# Substitutions in a minibinder against an IS3/IS911 family transposase

The target is an IS3/IS911 family transposase from Enterobacterales.

Target sequence: MGTPRFTPEFKEEAVRQITERGYSVTEVSERLGVSAHSLYKWLRAIKPDNSEQYARDLLEAKTEILKLRAQLKHTEGERDILKQAETGTRVEEVCRKMGISEATFYIYGLPPFCKY

Starting binder sequence: HHHRLAARLARLLDRAGRRVKRGFDKIEAIDAKVAAKGEPSEDDLKEQGRLYIEAIAHLKNYFRIFRILAAAA

Every structure and every effect on binding described here is computed, not measured in an experiment.

## I to Q at position 56

The mutant with I to Q at position 56 is predicted to engage the target less strongly than the starting design, our first baseline. I56, on the binder's second helix, nestles among target A61, E64, I65 and L68. The mutant cannot be placed reliably on the target, but a polar amide is presumably a poor match for this largely aliphatic patch.

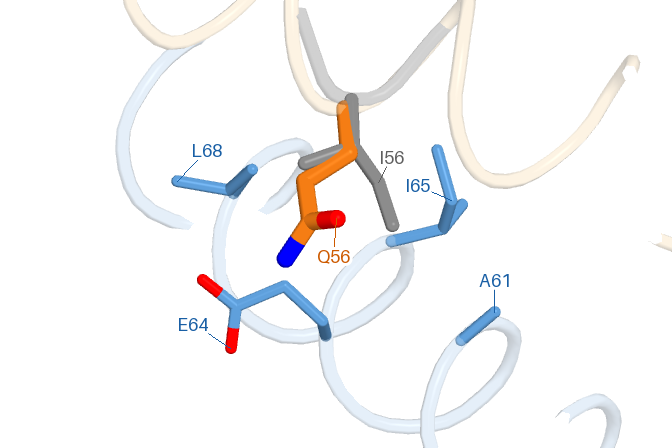
I to Q at position 56, overlaid on the baseline pose, with the old side chain gray, the new one orange, and target A61, E64, I65 and L68 blue. Throughout, dashed lines are the polar contacts of just the one model drawn; the text follows the consensus of the predictions, so the two can differ.

## A to L at position 73

Given A to L at position 73, the binder is expected to bind the target worse. A73 is its last residue, in a loop that only grazes target L82. A larger hydrophobe might seem a way to build on that contact, yet no dependable binding mode emerges, and the contacts do not explain the loss.

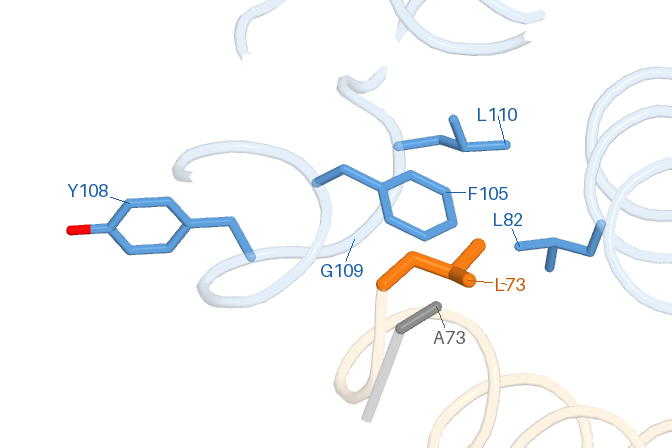
A to L at position 73, overlaid on the baseline pose, with target L82, F105, Y108, G109 and L110.

## R to A at position 11 and I to T at position 56

Here is what R to A at position 11 and I to T at position 56 do together: they lower predicted affinity. R11, on the binder's first helix, has no lasting target contact, and the mutant's placement is uncertain. I suspect the threonine, which, like glutamine, brings polarity to the patch around target I65 and L68, but the pair does not isolate it.

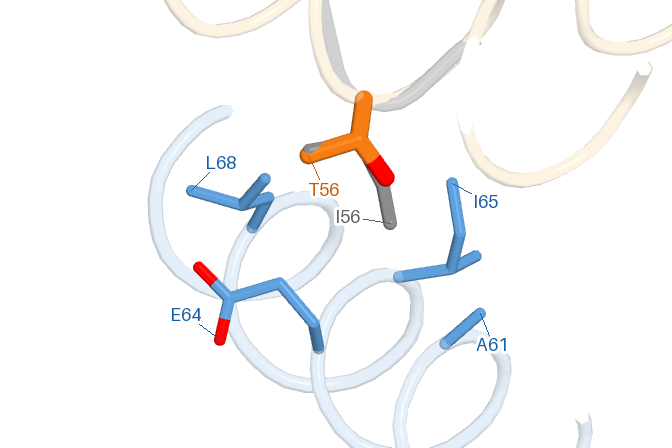
I to T at position 56, overlaid on the baseline pose, with target A61, E64, I65 and L68.

## A to I at position 10 and L to W at position 13

According to the prediction, the mutant with A to I at position 10 and L to W at position 13 binds worse than the baseline. On the binder's first helix, A10 brushes target E86 and L13 rests against target R79. The mutant has no well-defined pose. Tryptophan may be too bulky, or the β-branched isoleucine may sit badly in the helix; we cannot separate the two.

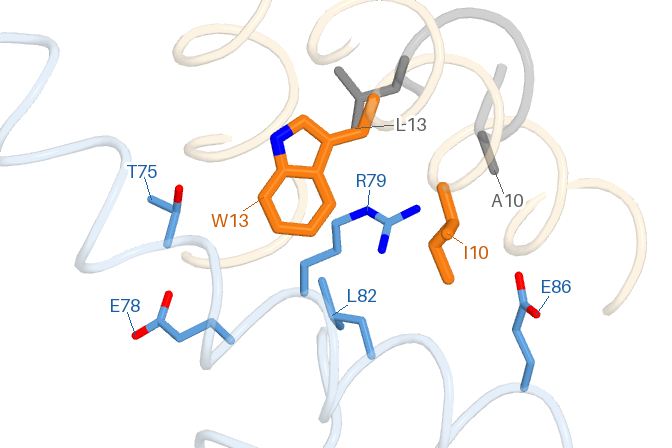
A to I at position 10 and L to W at position 13, with target T75, E78, R79, L82 and E86.

## A to F at position 10

The mutant with A to F at position 10 is modelled as engaging the target far more strongly than the baseline. Where alanine hardly reaches target E86, the ring lies against R79, L82, K83 and E86. Three of those are charged, but their methylene stems, together with the leucine, plausibly make a good bed for an aromatic ring.

The binder also shifts, bringing its L59 against target L72 and its F63 against target T75. It gives up the salt bridge from its D14 to target K83 and the contact of its L69 with target L82. F10 is carried forward into the new baseline.

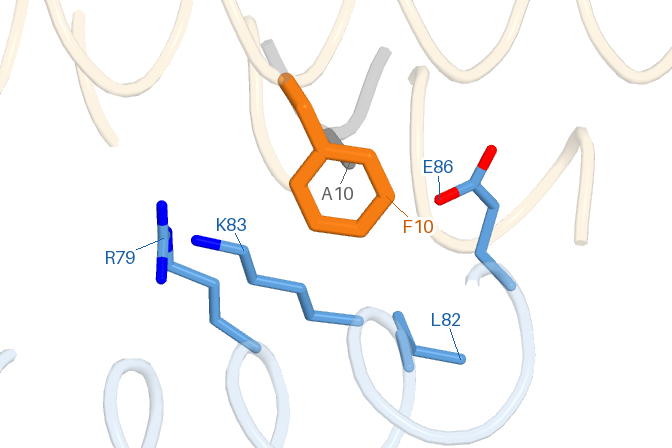
A to F at position 10, with target R79, L82, K83 and E86.

## D to V at position 14

If the binder receives D to V at position 14, it is expected to bind far worse. In this baseline D14, on the first helix, only skims target R79, and the mutant yields no trustworthy pose. A negative charge may be useful near target R79 and K83, but so slight a contact does not account for so large a loss.

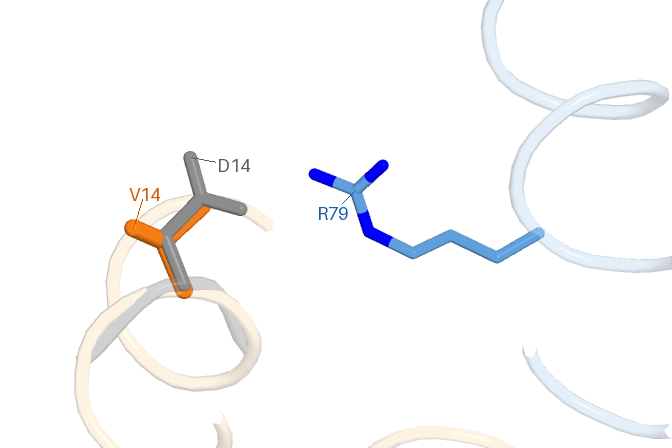
D to V at position 14, overlaid on the baseline pose, with target R79.

## Y to D at position 62

The effect of Y to D at position 62 is a steep drop in computed affinity. Y62, on the binder's second helix, leans on target L72, whereas the mutant finds no convincing position on the target. The likely trouble is that a broad ring gives way to a short carboxylate, which covers little of the leucine and is costly to shield from water.

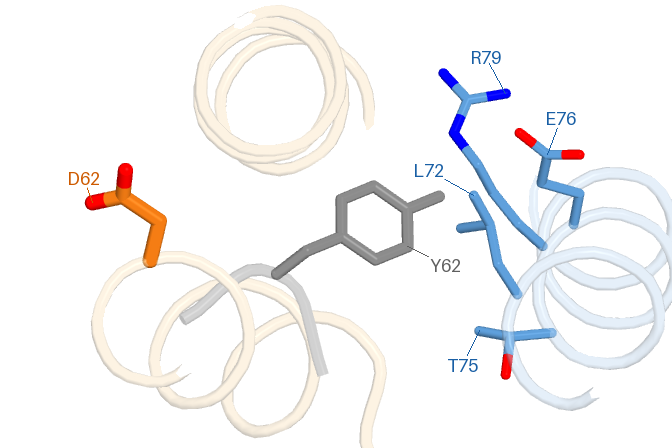
Y to D at position 62, overlaid on the baseline pose, with target L72, T75, E76 and R79.

## K to I at position 46 and Y to V at position 62

The prediction has the mutant with K to I at position 46 and Y to V at position 62 binding far worse than the baseline. On the second helix, K46 touches and hydrogen-bonds to target Y54. Isoleucine loses that bond, keeps the contact and also reaches target Y40 and R44. The pose shifts, and binder E42 and D43 form salt bridges with target R44.

Toward the other end, V62 lets go of target L72, binder F10 loses target R79 and K83, and binder L13 loses R79. The new contacts seem a poor trade for this packing, though neither substitution can be blamed alone.

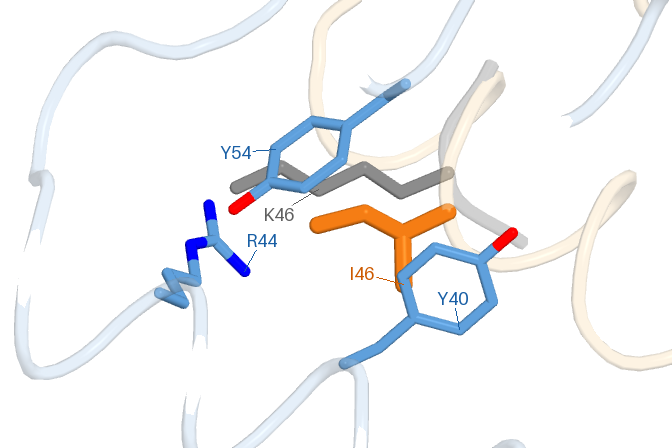
K to I at position 46, with the baseline binder laid onto the new pose beside target Y40, R44 and Y54.

## F to H at position 66

The mutant with F to H at position 66 is predicted to engage the target much less strongly than the baseline. F66, late in the second helix, spans target T75, E78, R79 and L82. Histidine keeps only T75 and E78, although binder L69 regains target L82. The smaller, more polar ring probably covers this surface less well.

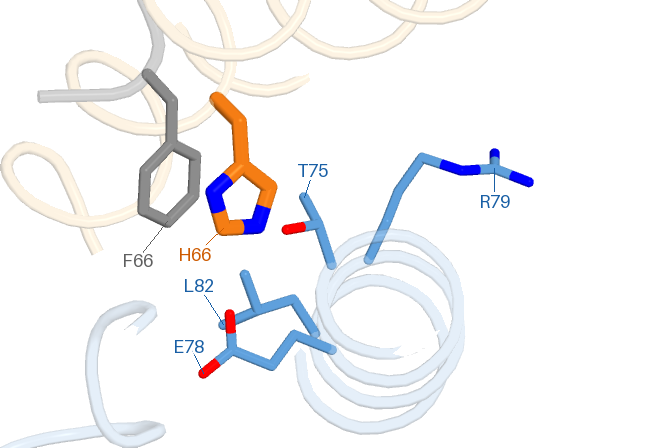
F to H at position 66, with target T75, E78, R79 and L82.

## Y to F at position 52

With Y to F at position 52, the binder is expected to bind far worse. Both rings reach from the second helix to target L58, A61, K62 and I65, so the local contacts do not explain why the hydroxyl matters. Elsewhere, the backbones of binder L45 and K46 gain hydrogen bonds to target Y54, while binder F24 loses target L72 and binder I27 loses target I65. That loosening of the first helix may contribute.

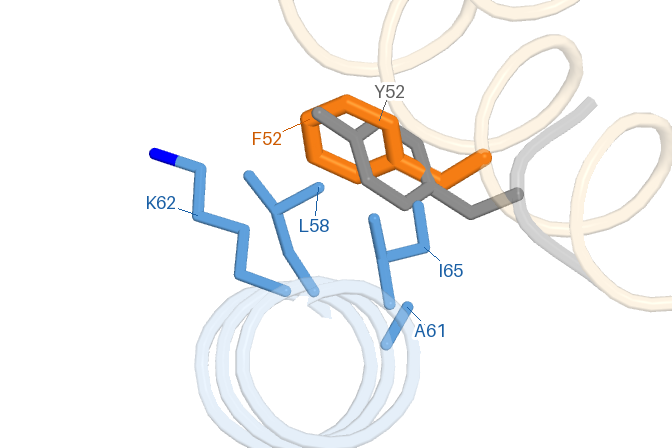
Y to F at position 52, with target L58, A61, K62 and I65.

## L to F at position 59

Here is what L to F at position 59 does: it sharply lowers predicted affinity. L59, midway along the second helix, meets target L68 and L72, and phenylalanine adds Q71. The pose moves, however, so binder F63 loses target L68 and binder E42 loses target Y54, while binder E28 gains a salt bridge to target R69. My reading is that the ring crowds a site that leucine already fills.

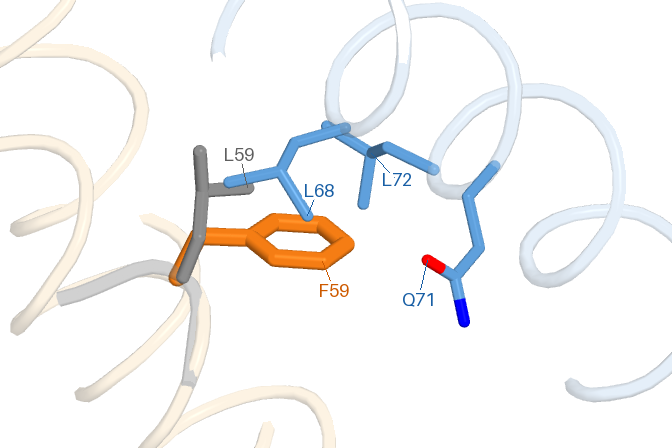
L to F at position 59, with the baseline binder laid onto the new pose beside target L68, Q71 and L72.

## F to L at position 24

According to the prediction, the mutant with F to L at position 24 binds about as well as the baseline. F24, on the first helix, lies across target R69 and L72, and leucine retains only R69. The lost contact may be cheap because other binder residues also cover L72. The baseline keeps F24.

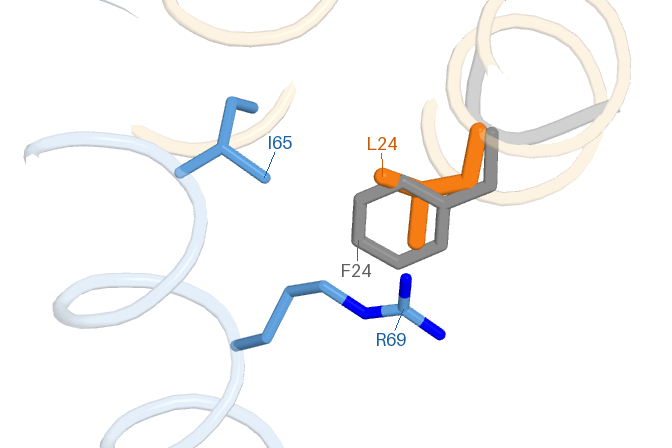
F to L at position 24, with the baseline binder laid onto the new pose beside target I65 and R69.

## K to Y at position 21

The mutant with K to Y at position 21 is computed to engage the target more strongly than the baseline. K21, on the first helix, has no consistent partner on the target. With a shift in pose, tyrosine sets its ring against target L72 and E76 and hydrogen-bonds to E76. A ring tipped with a hydroxyl seems well suited to this border between hydrophobic and acidic surface. Y21 joins F10 in the baseline.

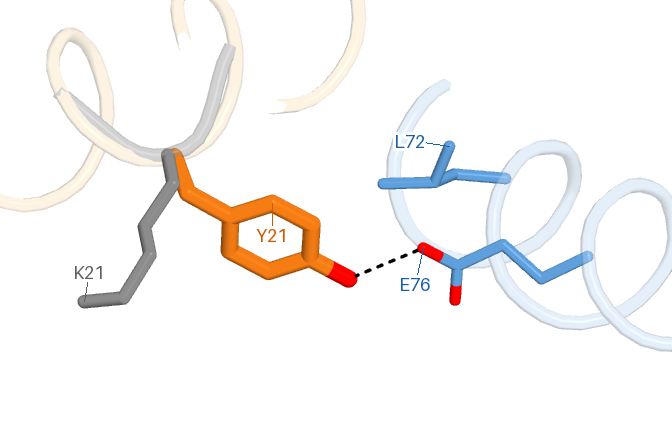
K to Y at position 21, with the previous binder laid onto the new pose beside target L72 and E76.

## F to H at position 66, with Y21 present

If this baseline is given F to H at position 66, it is expected to bind worse. Histidine now holds target R79 as well as T75 and E78, but still misses L82. The pose shifts, with binder Y62 reaching target T75 and binder L69 reaching L82. Keeping R79 may be why the penalty is milder than before.

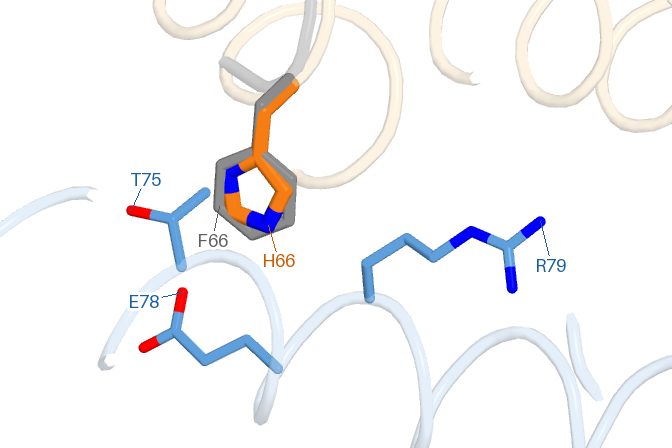
F to H at position 66, with the baseline binder laid onto the new pose beside target T75, E78 and R79.

## A to V at position 6 and E to G at position 39

Together, A to V at position 6 and E to G at position 39 raise predicted affinity. A6, early in the first helix, makes no persistent contact, whereas valine reaches target E86. Position 39 lies in a loop and does not engage the target with either residue. As the binder resettles, its E42 hydrogen-bonds to the backbone of target N50, and its L45 meets target S51 and A55.

Valine may extend the packing beside binder F10, and glycine may let the loop relax, but the credit belongs to the pair. Both enter the baseline.

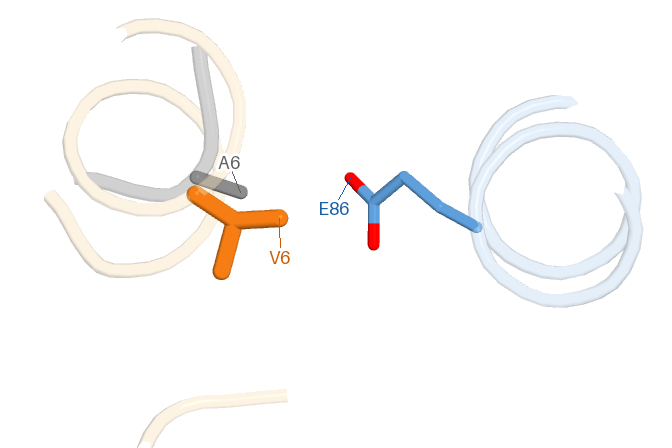
A to V at position 6, with the previous binder laid onto the new pose beside target E86.

## K to V at position 46 and F to H at position 66

In the prediction, the mutant with K to V at position 46 and F to H at position 66 binds much as the baseline does. Valine preserves the contact with target Y54, and histidine again keeps target T75, E78 and R79 without L82. This baseline may tolerate histidine better, or valine may offset its cost. Neither substitution is kept.

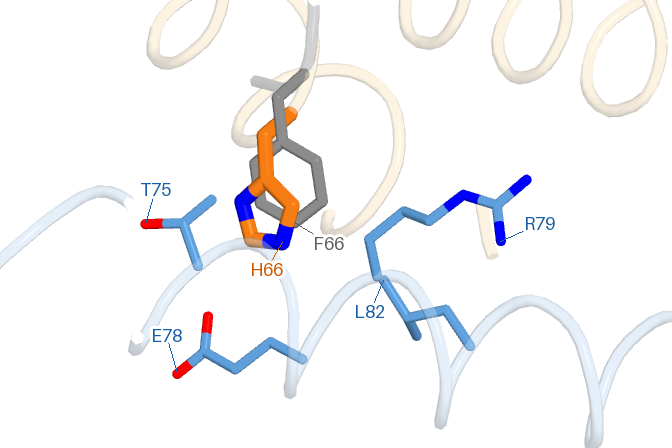
F to H at position 66, with target T75, E78, R79 and L82.

## Y to L at position 62

The mutant with Y to L at position 62 is predicted to engage the target about as strongly as the baseline. Tyrosine here touches target L72 and T75, and leucine holds on to L72. The aspartate and valine mutants were made on an earlier baseline, but the comparison suggests that this position needs a hydrophobic side chain long enough to reach L72. Y62 stays.

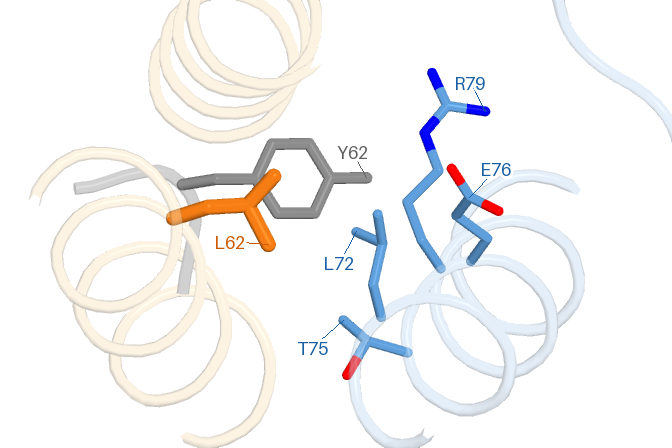
Y to L at position 62, with target L72, T75, E76 and R79.

## R to A at position 4 and F to L at position 24

Given R to A at position 4 and F to L at position 24, the binder is expected to bind about the same. Position 4, near the start of the first helix, has no stable target contact either way. L24 again keeps target R69 and drops L72, while binder I27 picks up target I65. The ring at position 24 again looks dispensable, and the baseline is unchanged.

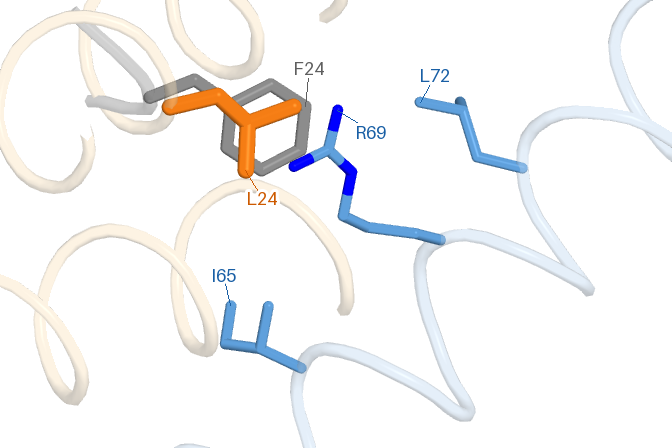
F to L at position 24, with target I65, R69 and L72.

## The best design and what the target wants

The best design combines A to V at position 6, A to F at position 10, K to Y at position 21 and E to G at position 39. It is predicted to bind far better than the start, with a confidently modelled interface.

Final binder sequence: HHHRLVARLFRLLDRAGRRVYRGFDKIEAIDAKVAAKGGPSEDDLKEQGRLYIEAIAHLKNYFRIFRILAAAA

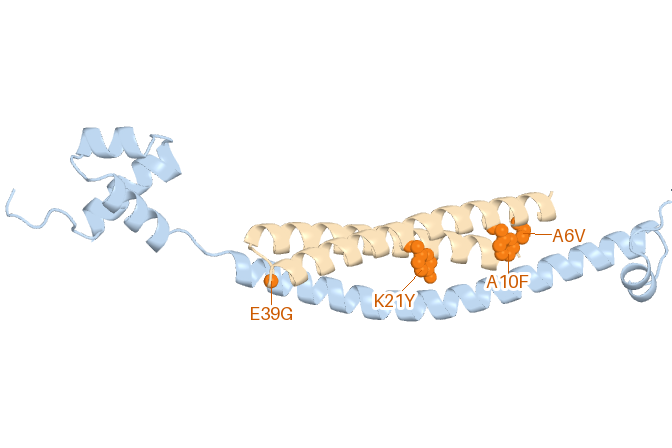
The final complex, with the target pale blue, the binder pale orange, and side chains that differ from the start as orange spheres.

The predictions favor a long hydrophobic stripe laid along the target's helical surface from Y54 to E86. The binder's second helix supplies most of it, with Y52, I56, L59, Y62, F63 and F66 covering target L58, I65, L68, L72 and L82, and with E42, L45 and K46 gathered around target Y54. Among the residues tried, the preference is for tyrosine at 52, isoleucine at 56, leucine at 59, and tyrosine or leucine at 62. Phenylalanine is the safer choice at 66, although the cost of histidine varies with context.

On the first helix, the predictions most clearly favor phenylalanine at 10, against target L82 and the stems of its charged neighbours. They also favor tyrosine at 21, bridging target L72 and E76, and aspartate over valine at 14. Position 24 accepts phenylalanine or leucine, while valine at 6 and glycine at 39 are supported only as a pair.

They argue against polar residues at 56, a short acidic one at 62, and the bulkier replacements tried at 59 and 73. Even a conservative substitution deserves checking, since removing only the hydroxyl of binder Y52 carries a large predicted cost.